Engineer: The target is an acylphosphatase from Burkholderiaceae, possibly a single domain of it: MNVKRLTVYANPGSLRVVAVWKSLIEHRAQVCGWSAHVNNAGGRESLSVDLVDCPAERLAIISAALSAGPMTVLTSDAESTIRSS

The starting antibody Fv, numbered sequentially along each chain, is: VH: EVQLQESGPSLVKPSQTLSLTCSVTGDSIKSRYFSWIRKFPGNKLEYMGYIAFQGQTSYHPSLKSRISITRDTSKNQHYLQLSSVTTEDTATYYCANIALEYWGEGTLVTVSA VL: DIVLTQSPATLSVTPGDSVSLSCRASQSVDDDLHWYQQKSHESPRLLIKYASTLMSGIPSRFSGSGSGTDFTLSINSVETEDFGMYFCQQYNKSPMTFGGGTKLEIK

Folding the sequences together gives this model.
């Protein structure tokens, strides 16, 4: 089981959370976890989503779609042992 | 209004390296995700790979030892290199966005002695 | 690799006929199955994404259905501009693969 992490950064007010979820749903991403970071001091905000068994091409498609707006997108590998047991 | 145009030689000799350029216009965001696809005689399509906006690449496993996709963000171009070609690499080569929504016109490359 | 098998290989019809093109996957691709049209001397054009979602600008006579392993592209009342090649494509699992194509030709 492979887990990939997609992280979206934006300035305050520019993090399009709904657009992120719509893109994940549109591209059939299987989410196994997520976290959001909000900086009350006005710094950049982020949303990280962990995707199970996401093909590289699909991850690239999602990343491309989300990069067209005010958000910065990074991808990384997450731990391959994300199964809970 | 994204436009993609392939360019490069139409004839390559066996064992040489095939090199193609994809020029992108109408894209306001530099360094986007772009991919290469080829269509063999007989209408078989093969996805070759892509390059991400950060420069990471992903290649079809059968091509991984011979393929290189690179880019020049200042020229809004990306490049395909396929080494050690044989006549089986004769195909029409297309560049496209990663979602395969926008395709270039394609360029026929013939590999012949 | 997921193999996509398209049938028939060639379909000869008269304009006005309604047709169905089949794509079968060697294992489930859920609804991650997409349809392309390629006319002579043109680049492929995406018609339908995710089995049934018609792309903007594509005539409503085109429709798609199916999930899992069996998918169908339907053209209700074929028009002369519809003749050409049709390909299915998946990216549910790497590597991304295409079907062998169906040629739609005038009878």

Analyst: All structures and changes in binding here are computed predictions, not experimental observations.

Engineer: The first round pairs heavy F53A and Q56E, both in CDR-H2. What happens?

Analyst: The result is a better predicted binder and becomes the baseline. Heavy Phe53 only grazes target Val73, while Ala53 has no lasting target contact, and neither does Gln56 or Glu56. The ring appears dispensable, but the contacts don't explain the gain.

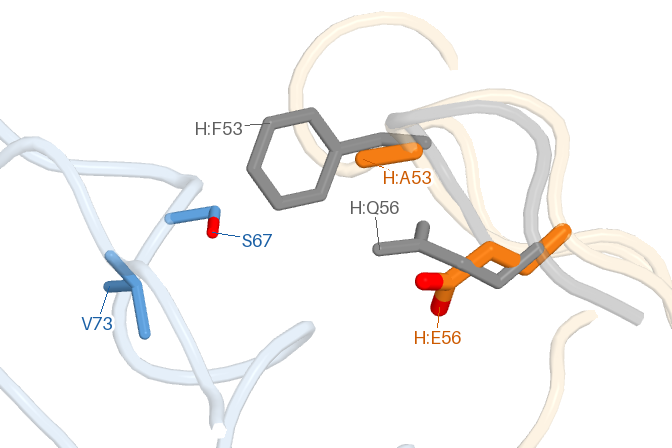
Heavy F53A and Q56E are shown with target Ser67 and Val73, with old side chains gray, new ones orange and target residues blue. These views use one predicted model apiece and draw its polar contacts as dashes; the description keeps to bonds found in a majority of the models.

Engineer: What about heavy Y33K in CDR-H1 with light Y91M in CDR-L3?

Analyst: That design is far less likely to bind, by the model. Heavy Tyr33 lies against Ala60, Ser63 and Ala64 on a target helix, and light Tyr91 against target Arg58 and Ile61. With both rings replaced, no reliable pose emerges. Lysine's charge may suit the alanine patch poorly, though either mutation could be responsible.

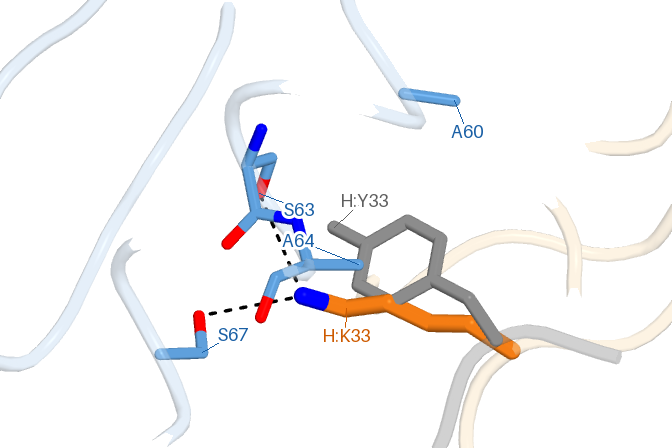
Heavy Y33K is shown with target Ala60, Ser63, Ala64 and Ser67.

Engineer: And heavy S31R in CDR-H1 with light Y91E?

Analyst: It is about as likely to bind, by the model, so the baseline stays. Light Glu91 trades tyrosine's packing for a salt bridge with target Arg58. Heavy Ser31 rests on target Ala64, whereas Arg31 just brushes Ala68, and light Tyr50 loses its hydrogen bond to target His27. The gains and losses may cancel.

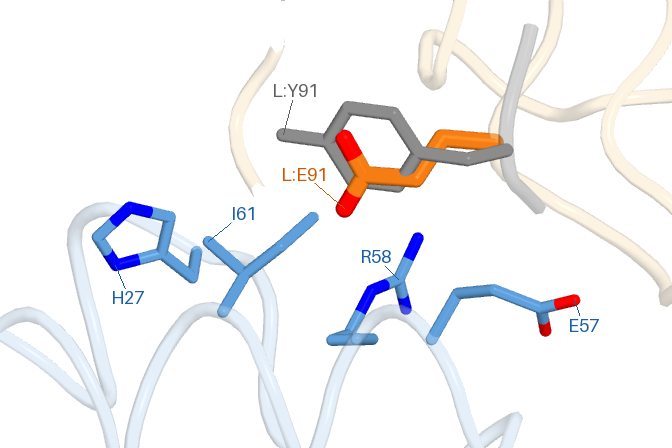
Light Y91E is shown with target His27, Glu57, Arg58 and Ile61.

Engineer: How do light Y50K in CDR-L2 and light N92D in CDR-L3 fare?

Analyst: They make a much poorer predicted binder, with no dependable pose. In the baseline, light Tyr50 hydrogen-bonds to target His27 and packs against both it and Arg28, while light Asn92 hydrogen-bonds to target Arg58. Swapping a ring for a positive charge beside Arg28 is a plausible problem, but the round doesn't isolate it.

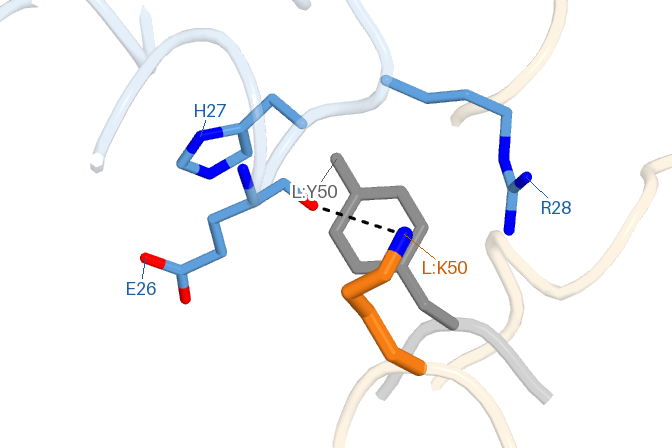
Light Y50K is shown with target Glu26, His27 and Arg28.

Engineer: Suppose we combine heavy Y33G with light S94A in CDR-L3.

Analyst: By the model, binding is much less likely. Glycine leaves no side chain to cover the target helix, and alanine lacks the hydroxyl that lets light Ser94 hydrogen-bond to target Glu57. Either loss could explain why the complex can't be placed with confidence.

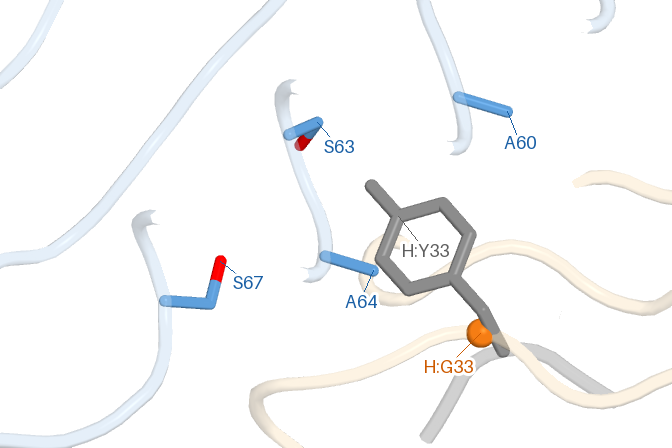
Heavy Y33G is shown with target Ala60, Ser63, Ala64 and Ser67.

Engineer: What does heavy Y33R do alongside light N92G?

Analyst: It gives a far poorer predicted binder, without a trustworthy pose. Arginine has a flat end, but it is charged and flexible, probably a poor substitute for tyrosine over target alanines. Glycine also removes the amide that light Asn92 offers target Arg58.

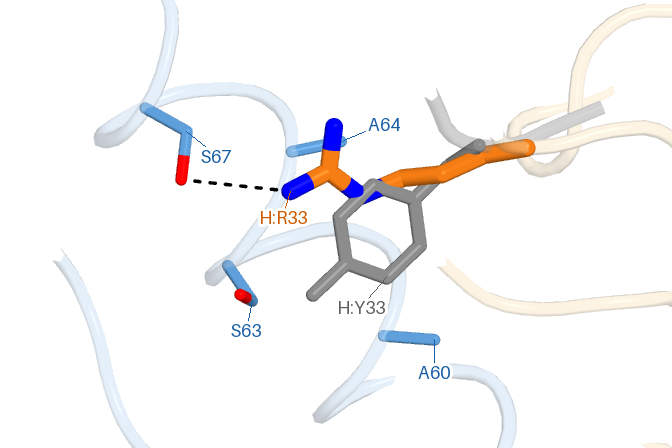
Heavy Y33R is shown with target Ala60, Ser63, Ala64 and Ser67.

Engineer: And heavy Y33R with light N92S?

Analyst: This version is also far less likely to bind, by the model, and its pose is unresolved. Serine can hydrogen-bond, yet it rescues nothing. Suspicion falls on the shared heavy Arg33, although both rounds also remove light Asn92.

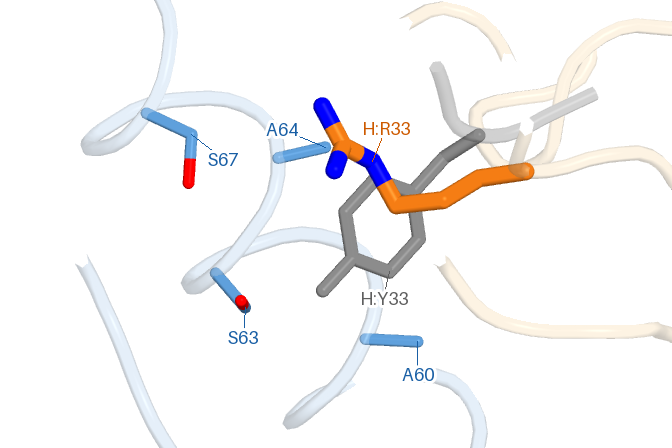
Heavy Y33R is drawn with target Ala60, Ser63, Ala64 and Ser67.

Engineer: What comes of light D31Q in CDR-L1 with light Y91E?

Analyst: A better predicted binder, and both mutations enter the baseline. Light Asp31's salt bridge to target Arg28 gives way to a hydrogen bond and packing from the longer, neutral Gln31. Light Glu91 forms a salt bridge and a backbone hydrogen bond with target Arg58. Heavy Tyr47 and Tyr50 gain packing on target Glu57 and Ala56, respectively, while light Tyr50 loses its hydrogen bond to target His27. An acid seems to suit Arg58, but light Y91E brings no gain when paired with heavy S31R, so the credit belongs to this combination.

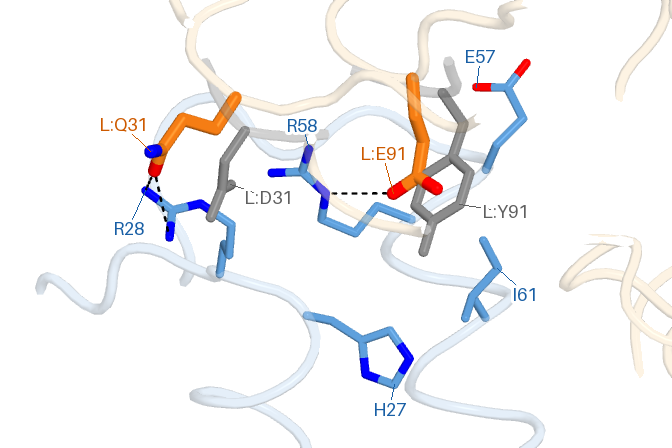
Light D31Q and Y91E are shown with target His27, Arg28, Glu57, Arg58 and Ile61.

Engineer: What about heavy K30S alone, in CDR-H1?

Analyst: It is neither a better nor a poorer predicted binder to any clear degree, and isn't kept. Heavy Lys30 only skims target Ala68, and serine makes no sustained contact, so this edge of the interface probably contributes little.

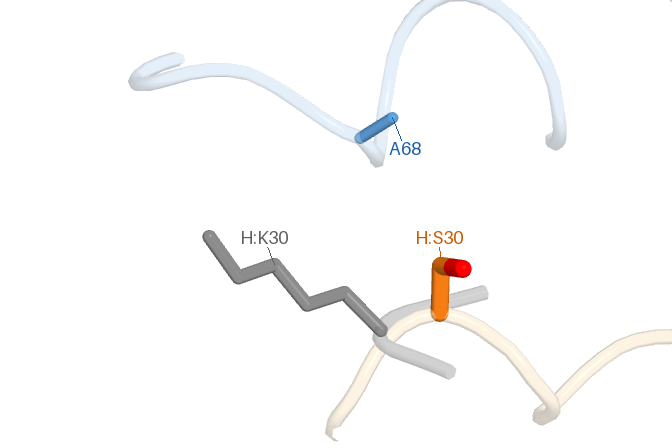
Heavy K30S is shown with target Ala68.

Engineer: Take heavy I98L in CDR-H3 with light Q31K.

Analyst: That pair is much less likely to bind, by the model. Heavy Leu98 covers target Ala60 and Ile61 as isoleucine does. Light Lys31 still lies against target Arg28, but loses the hydrogen bond and brings like charges together. Heavy Tyr47 and Tyr50 slip off target Glu57 and Ala56. Light Asp30 gains a salt bridge to target Arg28 and light Tyr50 regains its bond to target His27, apparently without compensating. Repulsion is a reasonable guess, though leucine's different branching may matter too.

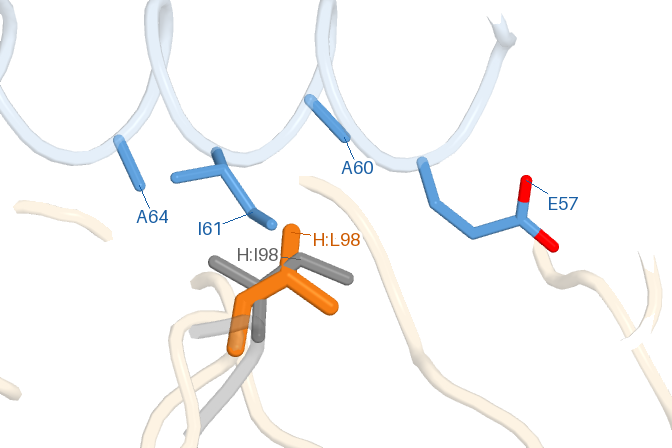
Heavy I98L is shown with target Glu57, Ala60, Ile61 and Ala64.

Engineer: How does heavy Y50V in CDR-H2 do by itself?

Analyst: It yields a far poorer predicted binder, and no convincing pose. Heavy Tyr50 spans target Ala56, Glu57 and Ala60 and hydrogen-bonds to the Ala56 backbone. This lone mutation shows that the position matters, presumably because valine is too short to cover that stretch of helix.

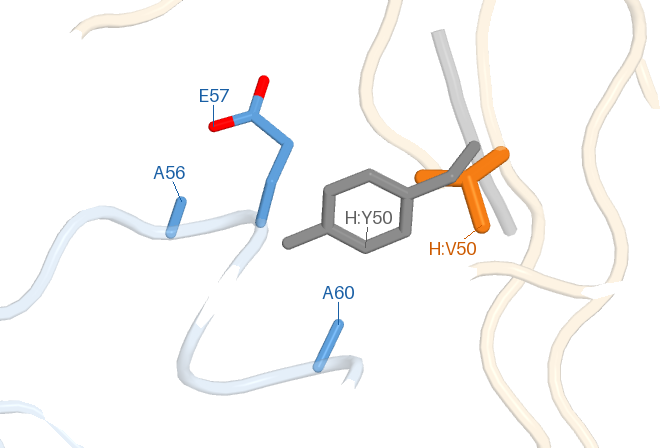
Heavy Y50V is shown with target Ala56, Glu57 and Ala60.

Engineer: And heavy S31Y together with heavy Y33R?

Analyst: Binding becomes far less likely, by the model, and the pose is uncertain. Heavy Ser31 has only a glancing contact with target Ala64, and a ring there evidently can't make up for the one removed nearby. Light Asn92 is intact here, which strengthens the case against heavy Arg33.

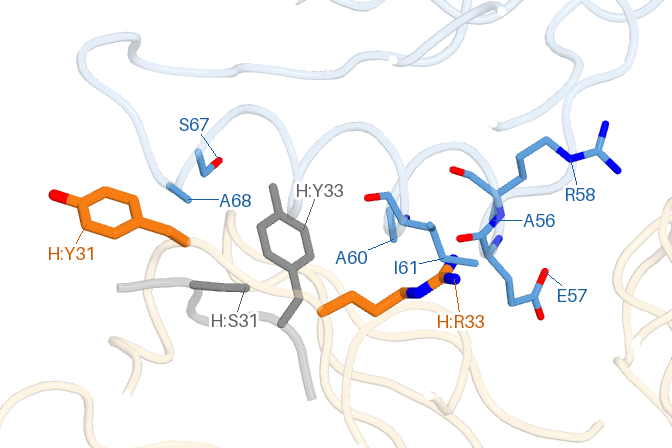
Heavy S31Y and Y33R are laid onto the earlier design's pose, with target residues including Ala60, Ile61, Ser67 and Ala68.

Engineer: What happens with heavy Y50D and heavy I98W?

Analyst: We get a much poorer predicted binder that can't be reliably positioned. Aspartate replaces heavy Tyr50's broad packing surface with a negative charge near target Glu57. Tryptophan may crowd the spot where heavy Ile98 meets target Ala60 and Ile61, but losing the tyrosine could be enough.

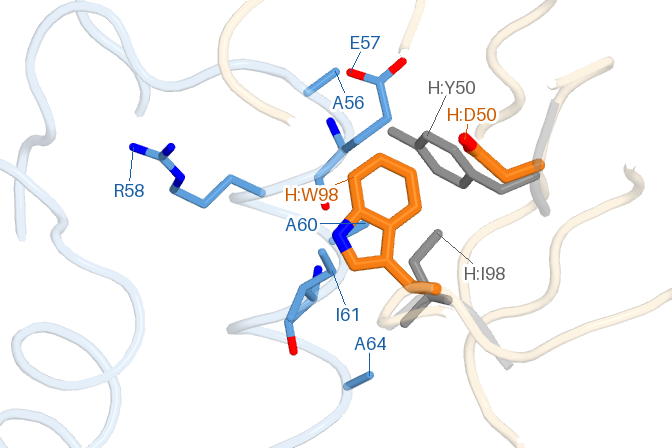
Heavy Y50D and I98W are laid onto the earlier design's pose, with target residues including Ala56, Glu57, Ala60 and Ile61.

Engineer: What does heavy Y33M do alone?

Analyst: It leaves the design far less likely to bind, by the model. Methionine keeps the contact with target Ala64 but gives up Ala60 and Ser63, and heavy Tyr47 comes away from target Glu57. Being hydrophobic seems insufficient here, and tyrosine's broad, rigid shape probably counts.

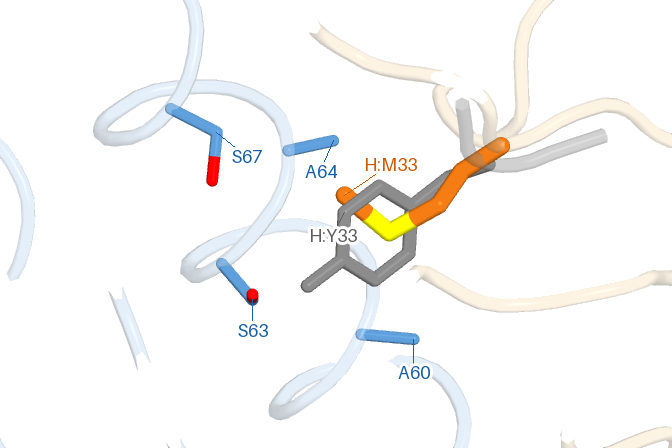
Heavy Y33M is shown with target Ala60, Ser63, Ala64 and Ser67.

Engineer: And heavy S58G, in CDR-H2?

Analyst: This is a better predicted binder and takes over as the baseline. Neither serine nor glycine holds a contact with the target, and heavy Tyr50 even loses its hydrogen bond to the target Ala56 backbone. Glycine might let the loop settle differently, but the contacts offer no explanation.

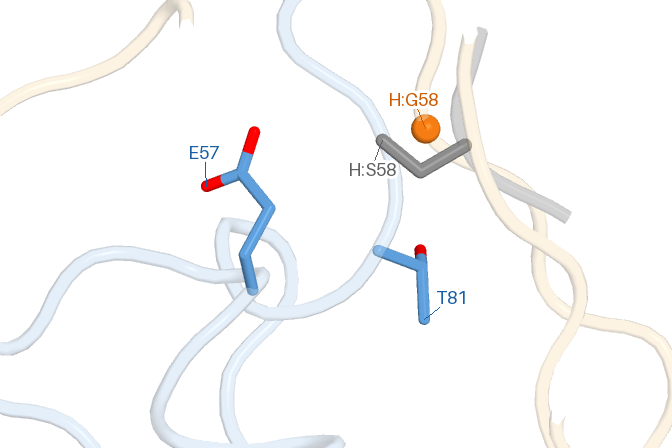
Heavy S58G is shown with target Glu57 and Thr81.

Engineer: How about heavy Y33F with light E91D?

Analyst: By the model, that design is much less likely to bind. Heavy Phe33 keeps target Ser63 and Ala64 but exchanges Ala60 for Ser67. Light Asp91 retains the salt bridge and backbone hydrogen bond with target Arg58, and light Tyr50 recovers its bond to target His27. The missing hydroxyl or the shorter acid may alter the fit, and the round can't separate them.

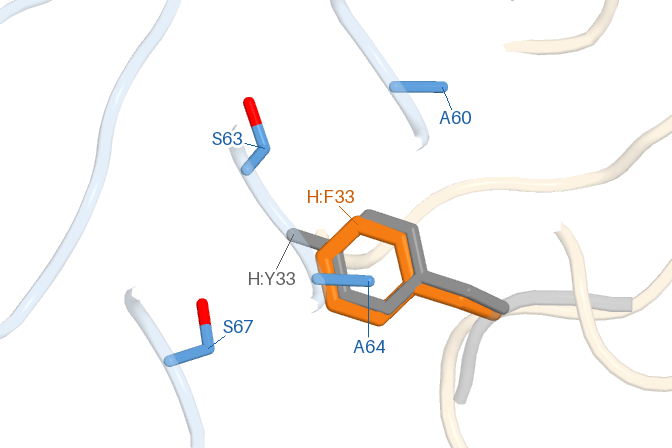
Heavy Y33F is shown with target Ala60, Ser63, Ala64 and Ser67.

Engineer: Which design is best overall?

Analyst: The one carrying heavy F53A, Q56E and S58G with light D31Q and Y91E. It is a far better predicted binder than the start, though its modelled interface is only moderately certain. Its sequence is: VH: EVQLQESGPSLVKPSQTLSLTCSVTGDSIKSRYFSWIRKFPGNKLEYMGYIAAQGETGYHPSLKSRISITRDTSKNQHYLQLSSVTTEDTATYYCANIALEYWGEGTLVTVSA VL: DIVLTQSPATLSVTPGDSVSLSCRASQSVDQDLHWYQQKSHESPRLLIKYASTLMSGIPSRFSGSGSGTDFTLSINSVETEDFGMYFCQQENKSPMTFGGGTKLEIK

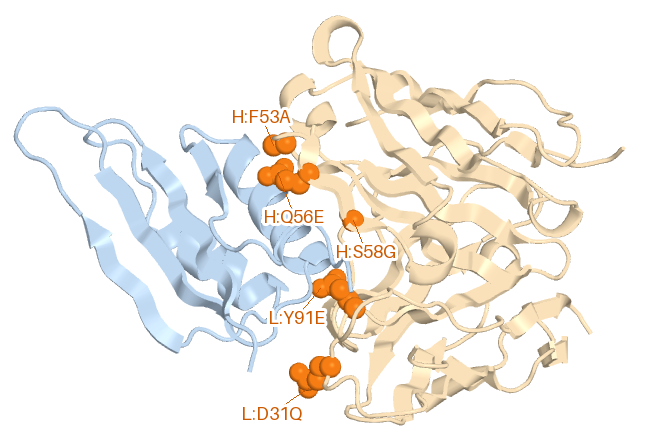
The final complex is shown with the target pale blue, the binder pale orange and side chains that differ from the start as orange spheres.

Engineer: So what does this target want from a binder?

Analyst: The predictions favor aromatic and nonpolar cover for the target helix from Ala56 to Ala64. Heavy Tyr33 and Tyr50 have the clearest support, with heavy Ile98 and Ala99 against target Ile61. Target Glu57 takes packing from heavy Tyr47 and light Met96, plus a hydrogen bond from light Ser94.

Around the target's charges, they favor complementary light-chain partners: Glu91 for Arg58, Asp32 for both Arg28 and Arg58, and Lys49 for Glu26. Neutral light Gln31 hydrogen-bonds to target Arg28, and light Tyr50 covers target His27 and Arg28. Heavy 53 and 58 can be small.

Avoid replacing heavy Tyr33 or shrinking heavy Tyr50. On evidence from paired mutations only, be wary of lysine at light 31 or 50, beside target Arg28, and of combining even conservative swaps at the center of the interface.